User: The target is a virion structural protein, or possibly one domain of it: MAGRFESQLRGFGITALDKVDKIRRASVLELFKLVIYASPVDTGRLRGNWQTTINSPATAQIERTDANGGLALAEAMANLGGLLDVVWFTNNLPYAERIEYDGWSRQAPEGMVRKHVAQWRRIVEAKARALGR

The starting binder is a nanobody: QVQLQESGGGLVQAGGSLRLSCAASGSTSSLFSMGWYRQAPGKEREQVAGIALDGRTSYADSVKGRFTISRDNDTVYLQMNSLKPEDTAVYYCAASLFFDDFSVGDMNYWGQGTQVTVSS

Co-folded model of the target and the binder:
Amino acid sequence: MAGRFESQLRGFGITALDKVDKIRRASVLELFKLVIYASPVDTGRLRGNWQTTINSPATAQIERTDANGGLALAEAMANLGGLLDVVWFTNNLPYAERIEYDGWSRQAPEGMVRKHVAQWRRIVEAKARALGR
Amino acid sequence: QVQLQESGGGLVQAGGSLRLSCAASGSTSSLFSMGWYRQAPGKEREQVAGIALDGRTSYADSVKGRFTISRDNDTVYLQMNSLKPEDTAVYYCAASLFFDDFSVGDMNYWGQGTQVTVSS
């Protein structure tokens, strides 16, 4: 009796955690994709300096140019971690703050991050609805 | 919502080539995987090829070496070479909001399909 009930409960818990993780990964990745693609492009240095790390933020600039955003996005896809992890999305270029807050680029007059972070709940809810049908 | 529009199907002789295109429109920022699937009369729909946002590809064994999937933003292509009569089917474009699998059951959006007919 107890063994069968515990087996059914464990199965439900595993299924629920799998769904939460799917929604989490897809939602985080969509947010990062939007931020990367909103980032102004000249040489691709700004897009290339979006770094994704697990449990601690990146602290350095890197020598990556990434005009189409594909390398930064591939790194994000590889570093989404698990449910107990904190995923950091960091850009350490000095002028990234100026573009975000001071409108330095006409390509992103409202910034790159704040615009899309405001959509977070909508993104999560859409993924949840799609998974749950 | 996302809409998928296929093009490029048609009639071709065995040994010939066709290039299928699928353009996604609408809320495409949410899409991660896209692929091509086919269904011959009386058969179940099967994966032909898939491509993830990071460039990973997957192919059915029956088309490896002959078909090539590629992606340009939200448009996906299927180059089909050395076509055989058994490749005759309706070809469907599909896209997923999730990036873990290319199986038919994991696809969230489907196109209307385009007929490919290979005569011997």

Where do they meet?

Reply: All structures and binding effects here are computed; none is measured. Numbering is sequential along each chain, with no antibody scheme.

The site is mostly helical. The binder's CDR1 lies against target L29, E30, K33 and L34, and CDR2 against target K33, L73, A74 and M77. In CDR3, F98 and F99 cover a stretch including target A26, L29, M77 and L131, while D100 forms a salt bridge with target R25. The binder also makes backbone hydrogen bonds with target K33 and K127.

Each step mutates the parent, meaning the best binder so far, and is compared with it.

User: Does L97I retain, exceed or fall short of the parent's binding?

Reply: It is predicted to retain it. Isoleucine keeps this CDR3 position's backbone hydrogen bond to target K127 and adds packing on K127 and A130. The extra contact brings no clear gain, so L97 stays.

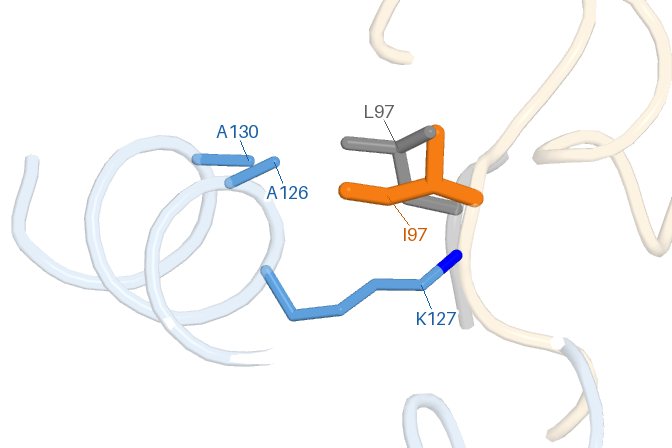
L97I near target A126, K127 and A130, with the old side chain gray, the new one orange and target residues blue. The close-ups each come from a single predicted structure, whose polar contacts are dashed; the text goes by what most predictions agree on, which may be fewer bonds.

User: Rate S30E, F32R, L53E and F99M together.

Reply: Harmful, by prediction, and no reliable pose emerges. In the parent, S30 makes a backbone hydrogen bond to target K127, F32 rests on target L29 and E30, L53 on K33, L73 and M77, and F99 on R25, L29, M77 and L80. Replacing greasy side chains with charges may be costly, but no single mutation can be blamed.

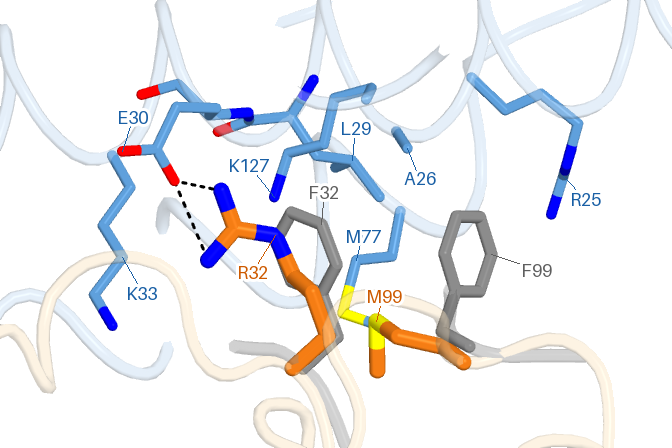
F32R and F99M with target R25, A26, L29, E30, K33, M77 and K127.

User: Is L31D likely to hurt the interaction?

Reply: Yes, it is expected to. L31 in CDR1 hydrogen-bonds through its backbone to target K33. Aspartate might seem a good partner for lysine, yet the variant has no dependable pose. Perhaps leucine supports the loop shape that presents this backbone.

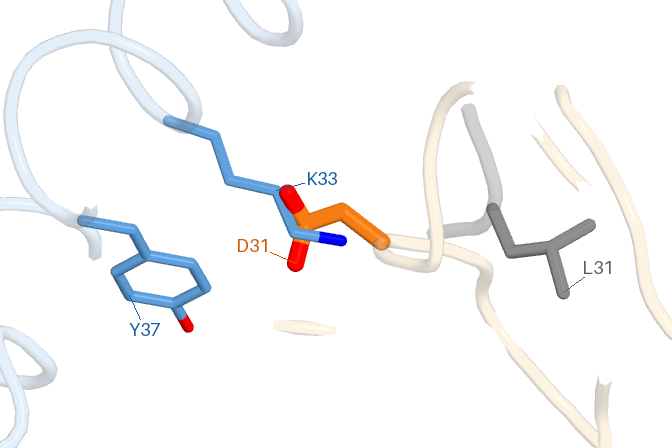
L31D laid onto the parent's pose, beside target K33 and Y37.

User: How does F32W compare with the parent?

Reply: Its predicted binding falls short. F32 in CDR1 lies on target L29 and E30, whereas the tryptophan variant cannot be placed with confidence. The larger ring system may not fit against that helix.

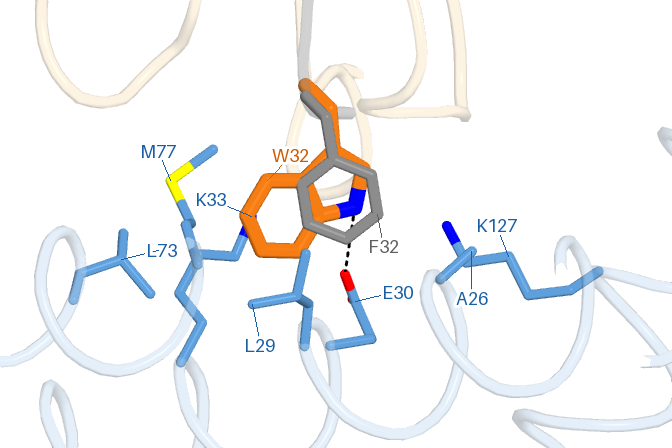
F32W with target A26, L29, E30, K33, L73, M77 and K127.

User: How would you rate L53I?

Reply: Beneficial, according to the prediction, so it becomes the parent. Like leucine, isoleucine at this CDR2 position touches target K33, L73 and M77, a surface whose carbon-rich side chains suit a hydrophobic partner. Elsewhere, binder L97 gains packing on target K127. Branching closer to the backbone may improve the fit, though the contacts hardly explain the gain.

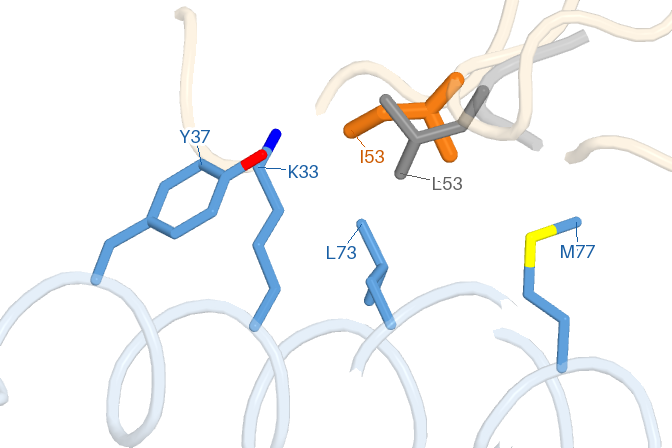
L53I with target K33, Y37, L73 and M77.

User: Would L31P weaken the interaction?

Reply: Yes, the predicted loss is large, and no convincing pose remains. Proline restricts the backbone and removes its amide hydrogen just where L31 bonds to target K33. As with aspartate, a disturbed CDR1 shape is a plausible cause.

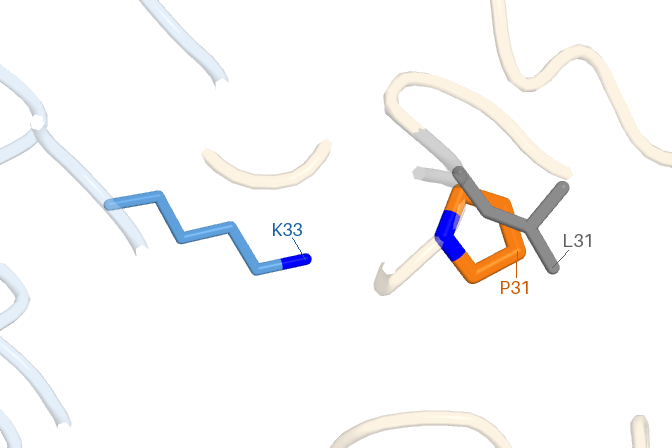
L31P laid onto the parent's pose, beside target K33.

User: Does L97F match, beat or trail the parent?

Reply: It trails in predicted binding. Phenylalanine still packs on target K127 and A130, but the backbone hydrogen bonds to K127 from binder positions 97 and 30 both disappear. Isoleucine is tolerated here, so the ring's bulk may be what disrupts them.

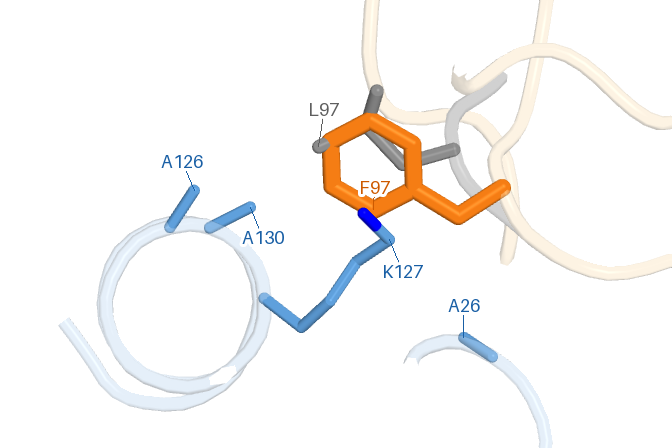
L97F with target A26, A126, K127 and A130.

User: Rate S29F as a change to binding.

Reply: Very harmful, the prediction says. In the parent, S29 in CDR1 makes a backbone hydrogen bond to target K33. With phenylalanine the pose becomes uncertain, possibly because a ring needs more room than serine leaves.

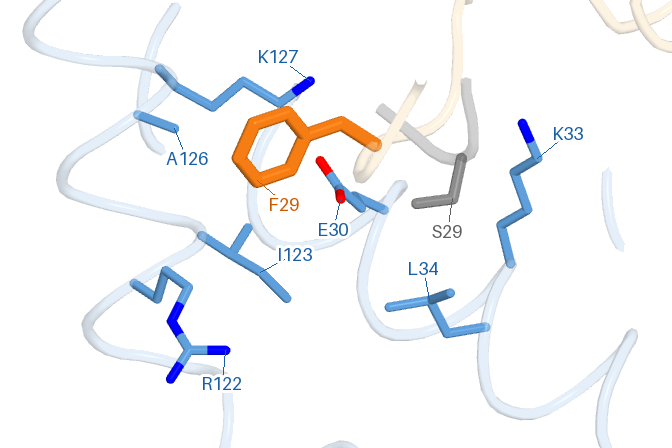
S29F laid onto the parent's pose, among target E30, K33, L34, R122, I123, A126 and K127.

User: Is S29R likely to do damage?

Reply: Yes, binding is expected to drop sharply. Arginine could in principle pair with target E30, but no trustworthy pose replaces the one in which S29 bonds to target K33. An aromatic and a charged residue both fare badly here, which points to size as the shared problem.

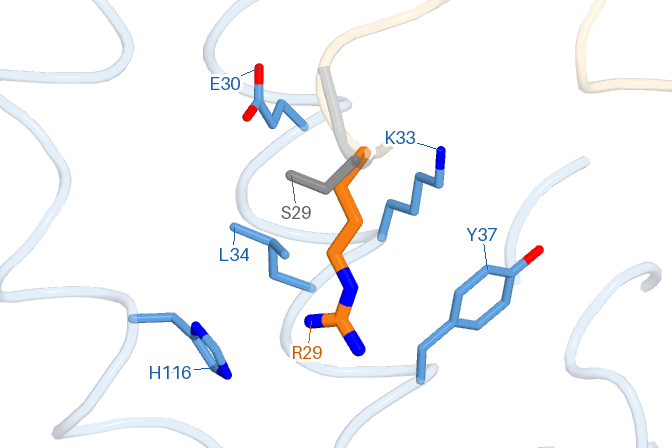
S29R laid onto the parent's pose, near target E30, K33, L34, Y37 and H116.

User: Where does F32V stand against the parent?

Reply: Far below it in predicted binding, with no settled pose. The parent's F32 spans target A26, L29 and E30, and valine is probably too short to do so. Together with the tryptophan result, this suggests a limited range of suitable sizes.

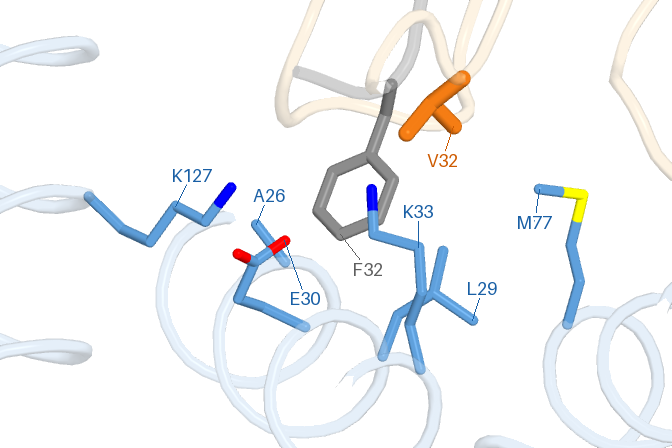
F32V with target A26, L29, E30, K33, M77 and K127.

User: What is your rating of F99L?

Reply: Beneficial in the model, and it is carried forward. Leucine keeps this CDR3 position's packing on target R25, L29 and M77 but no longer reaches L80. Binder L97 also loses its packing on target K127, and binder D106 its salt bridge with target K22. These losses don't explain the improvement, though they suggest this largely hydrophobic patch can do without a ring.

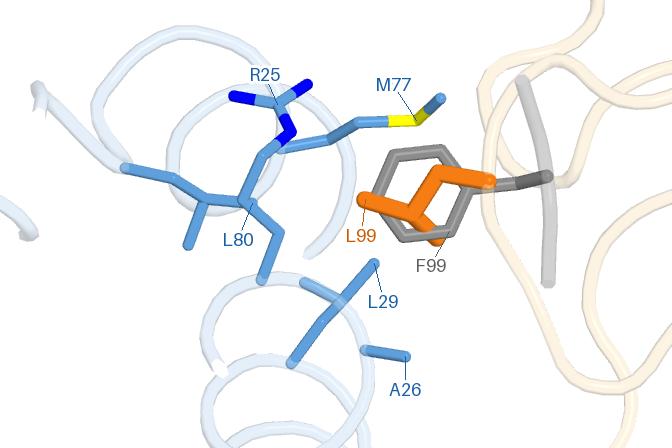
F99L with target R25, A26, L29, M77 and L80.

User: Does F32L hurt the interaction?

Reply: No, predicted binding stays about the same. Leucine holds on to target A26 and L29 but not E30, while binder I53 loses contact with target M77 and binder L99 with target R25. Leucine apparently has the reach that valine lacks, without tryptophan's bulk. The parent is unchanged.

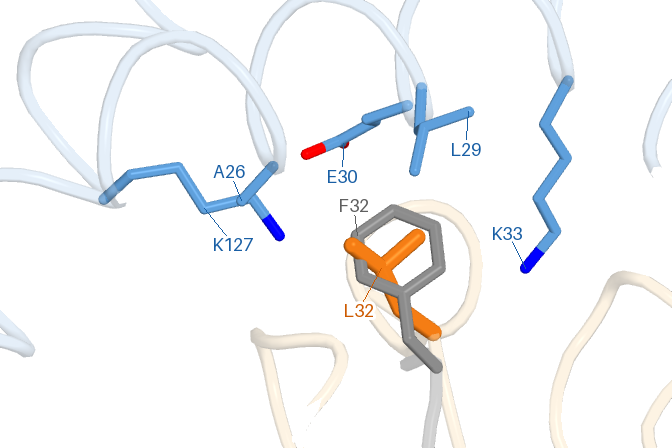
F32L with target A26, L29, E30, K33 and K127.

User: Do F32L, L99F, D100E and G105D together retain, exceed or fall short of the parent's binding?

Reply: They are predicted to exceed it, making this the new parent. L32 covers target A26, L29 and E30 as phenylalanine does. The restored F99 reaches target L80 again, E100 preserves the salt bridge with target R25, and D105 in CDR3, like the glycine before it, has no lasting target contact.

Binder L97 regains packing on target K127, and binder D106 its salt bridge with K22. Meanwhile, binder S29 loses a hydrogen bond to target E30 and contact with L34, and I53 leaves target L73. F32L alone is neutral in the previous step, but the gain cannot be assigned to any one mutation.

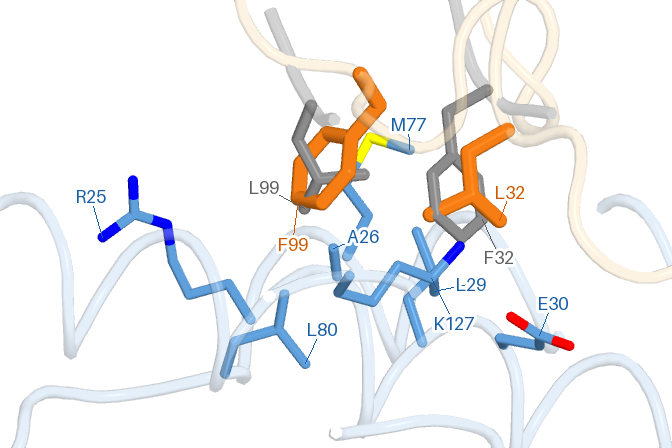
L99F and F32L with target R25, A26, L29, E30, M77, L80 and K127.

User: Rate D54W.

Reply: Neutral, by prediction, so D54 stays. Aspartate at this CDR2 position touches target A74 and M77, and tryptophan extends that to L29 and L73. Binder I53 also regains target L73, and E100 touches target K22. The wider contact yields no clear benefit, for reasons the contacts don't reveal.

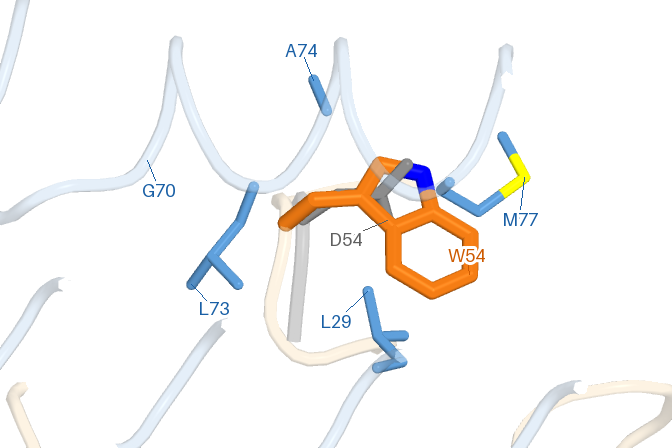
D54W with target L29, G70, L73, A74 and M77.

User: Are S29V, L32G, L97V and F98Y together likely to hurt?

Reply: Yes, predicted binding is much worse. V29 trades the backbone bond to target K33 for packing on target A126 and K127, and G32 gives up the contacts with target A26, L29 and E30. V97 keeps its backbone bond to K127 and touches A130 instead of A126. Y98 still packs on target K22, A26 and L131, but swaps packing on K127 and A130 for hydrogen bonds to the backbone of K127 and L131.

Binder T28 and S30 gain hydrogen bonds to target R122 and E30 respectively, while L31 loses target K33 and D54 loses A74. CDR1 appears to shift, and losing the side chain at binder position 32 may contribute, but this step cannot separate the causes.

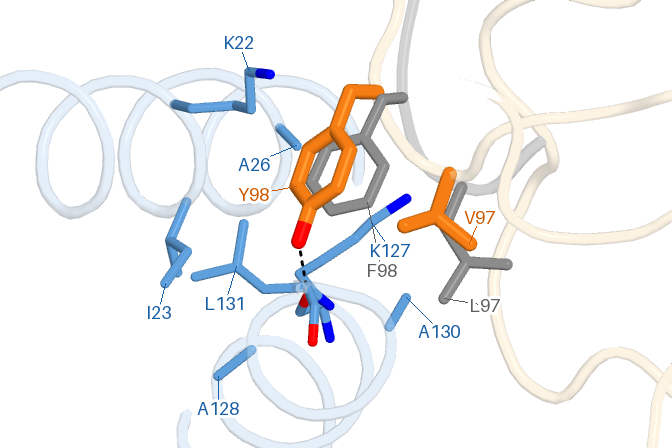
F98Y and L97V with target K22, I23, A26, K127, A128, A130 and L131.

User: Which design is best overall?

Reply: The one carrying F32L, L53I, D100E and G105D relative to the start, with phenylalanine back at position 99. It is predicted to bind far better than the starting design, and its modelled interface is moderately confident.

Its sequence is: QVQLQESGGGLVQAGGSLRLSCAASGSTSSLLSMGWYRQAPGKEREQVAGIAIDGRTSYADSVKGRFTISRDNDTVYLQMNSLKPEDTAVYYCAASLFFEDFSVDDMNYWGQGTQVTVSS

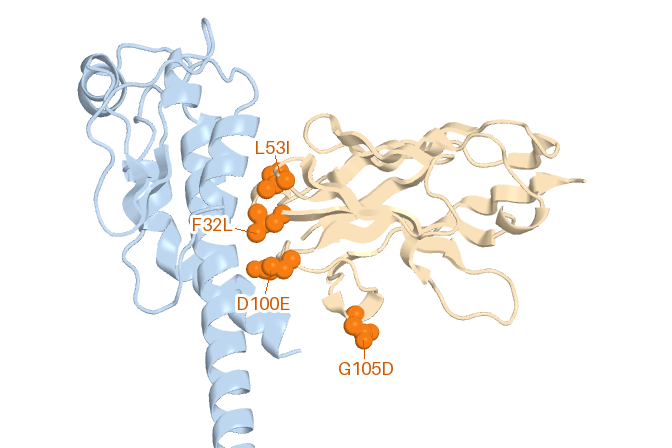
The final complex, with the target pale blue, the binder pale orange and side chains that differ from the start as orange spheres.

User: What does this target want from a binder?

Reply: The predictions favor hydrophobic side chains of the right size, flanked by backbone hydrogen bonds and salt bridges. Binder position 32 suits leucine or phenylalanine against target A26, L29 and E30, and position 53 prefers isoleucine to leucine beside target K33. F98 covers target K22, A26, K127, A130 and L131, though it is never varied alone. Position 99 takes phenylalanine or leucine against target R25, L29 and M77.

They also favor keeping S29 and L31, whose backbones engage target K33, along with S30 and leucine or isoleucine at 97, whose backbones engage target K127. Acidic side chains at binder positions 100 and 106 pair with target R25 and K22.

They argue against bulky residues at binder position 29, aspartate or proline at 31, valine or tryptophan at 32, and phenylalanine at 97. Extra contact alone, as with D54W, is no assurance of better predicted binding.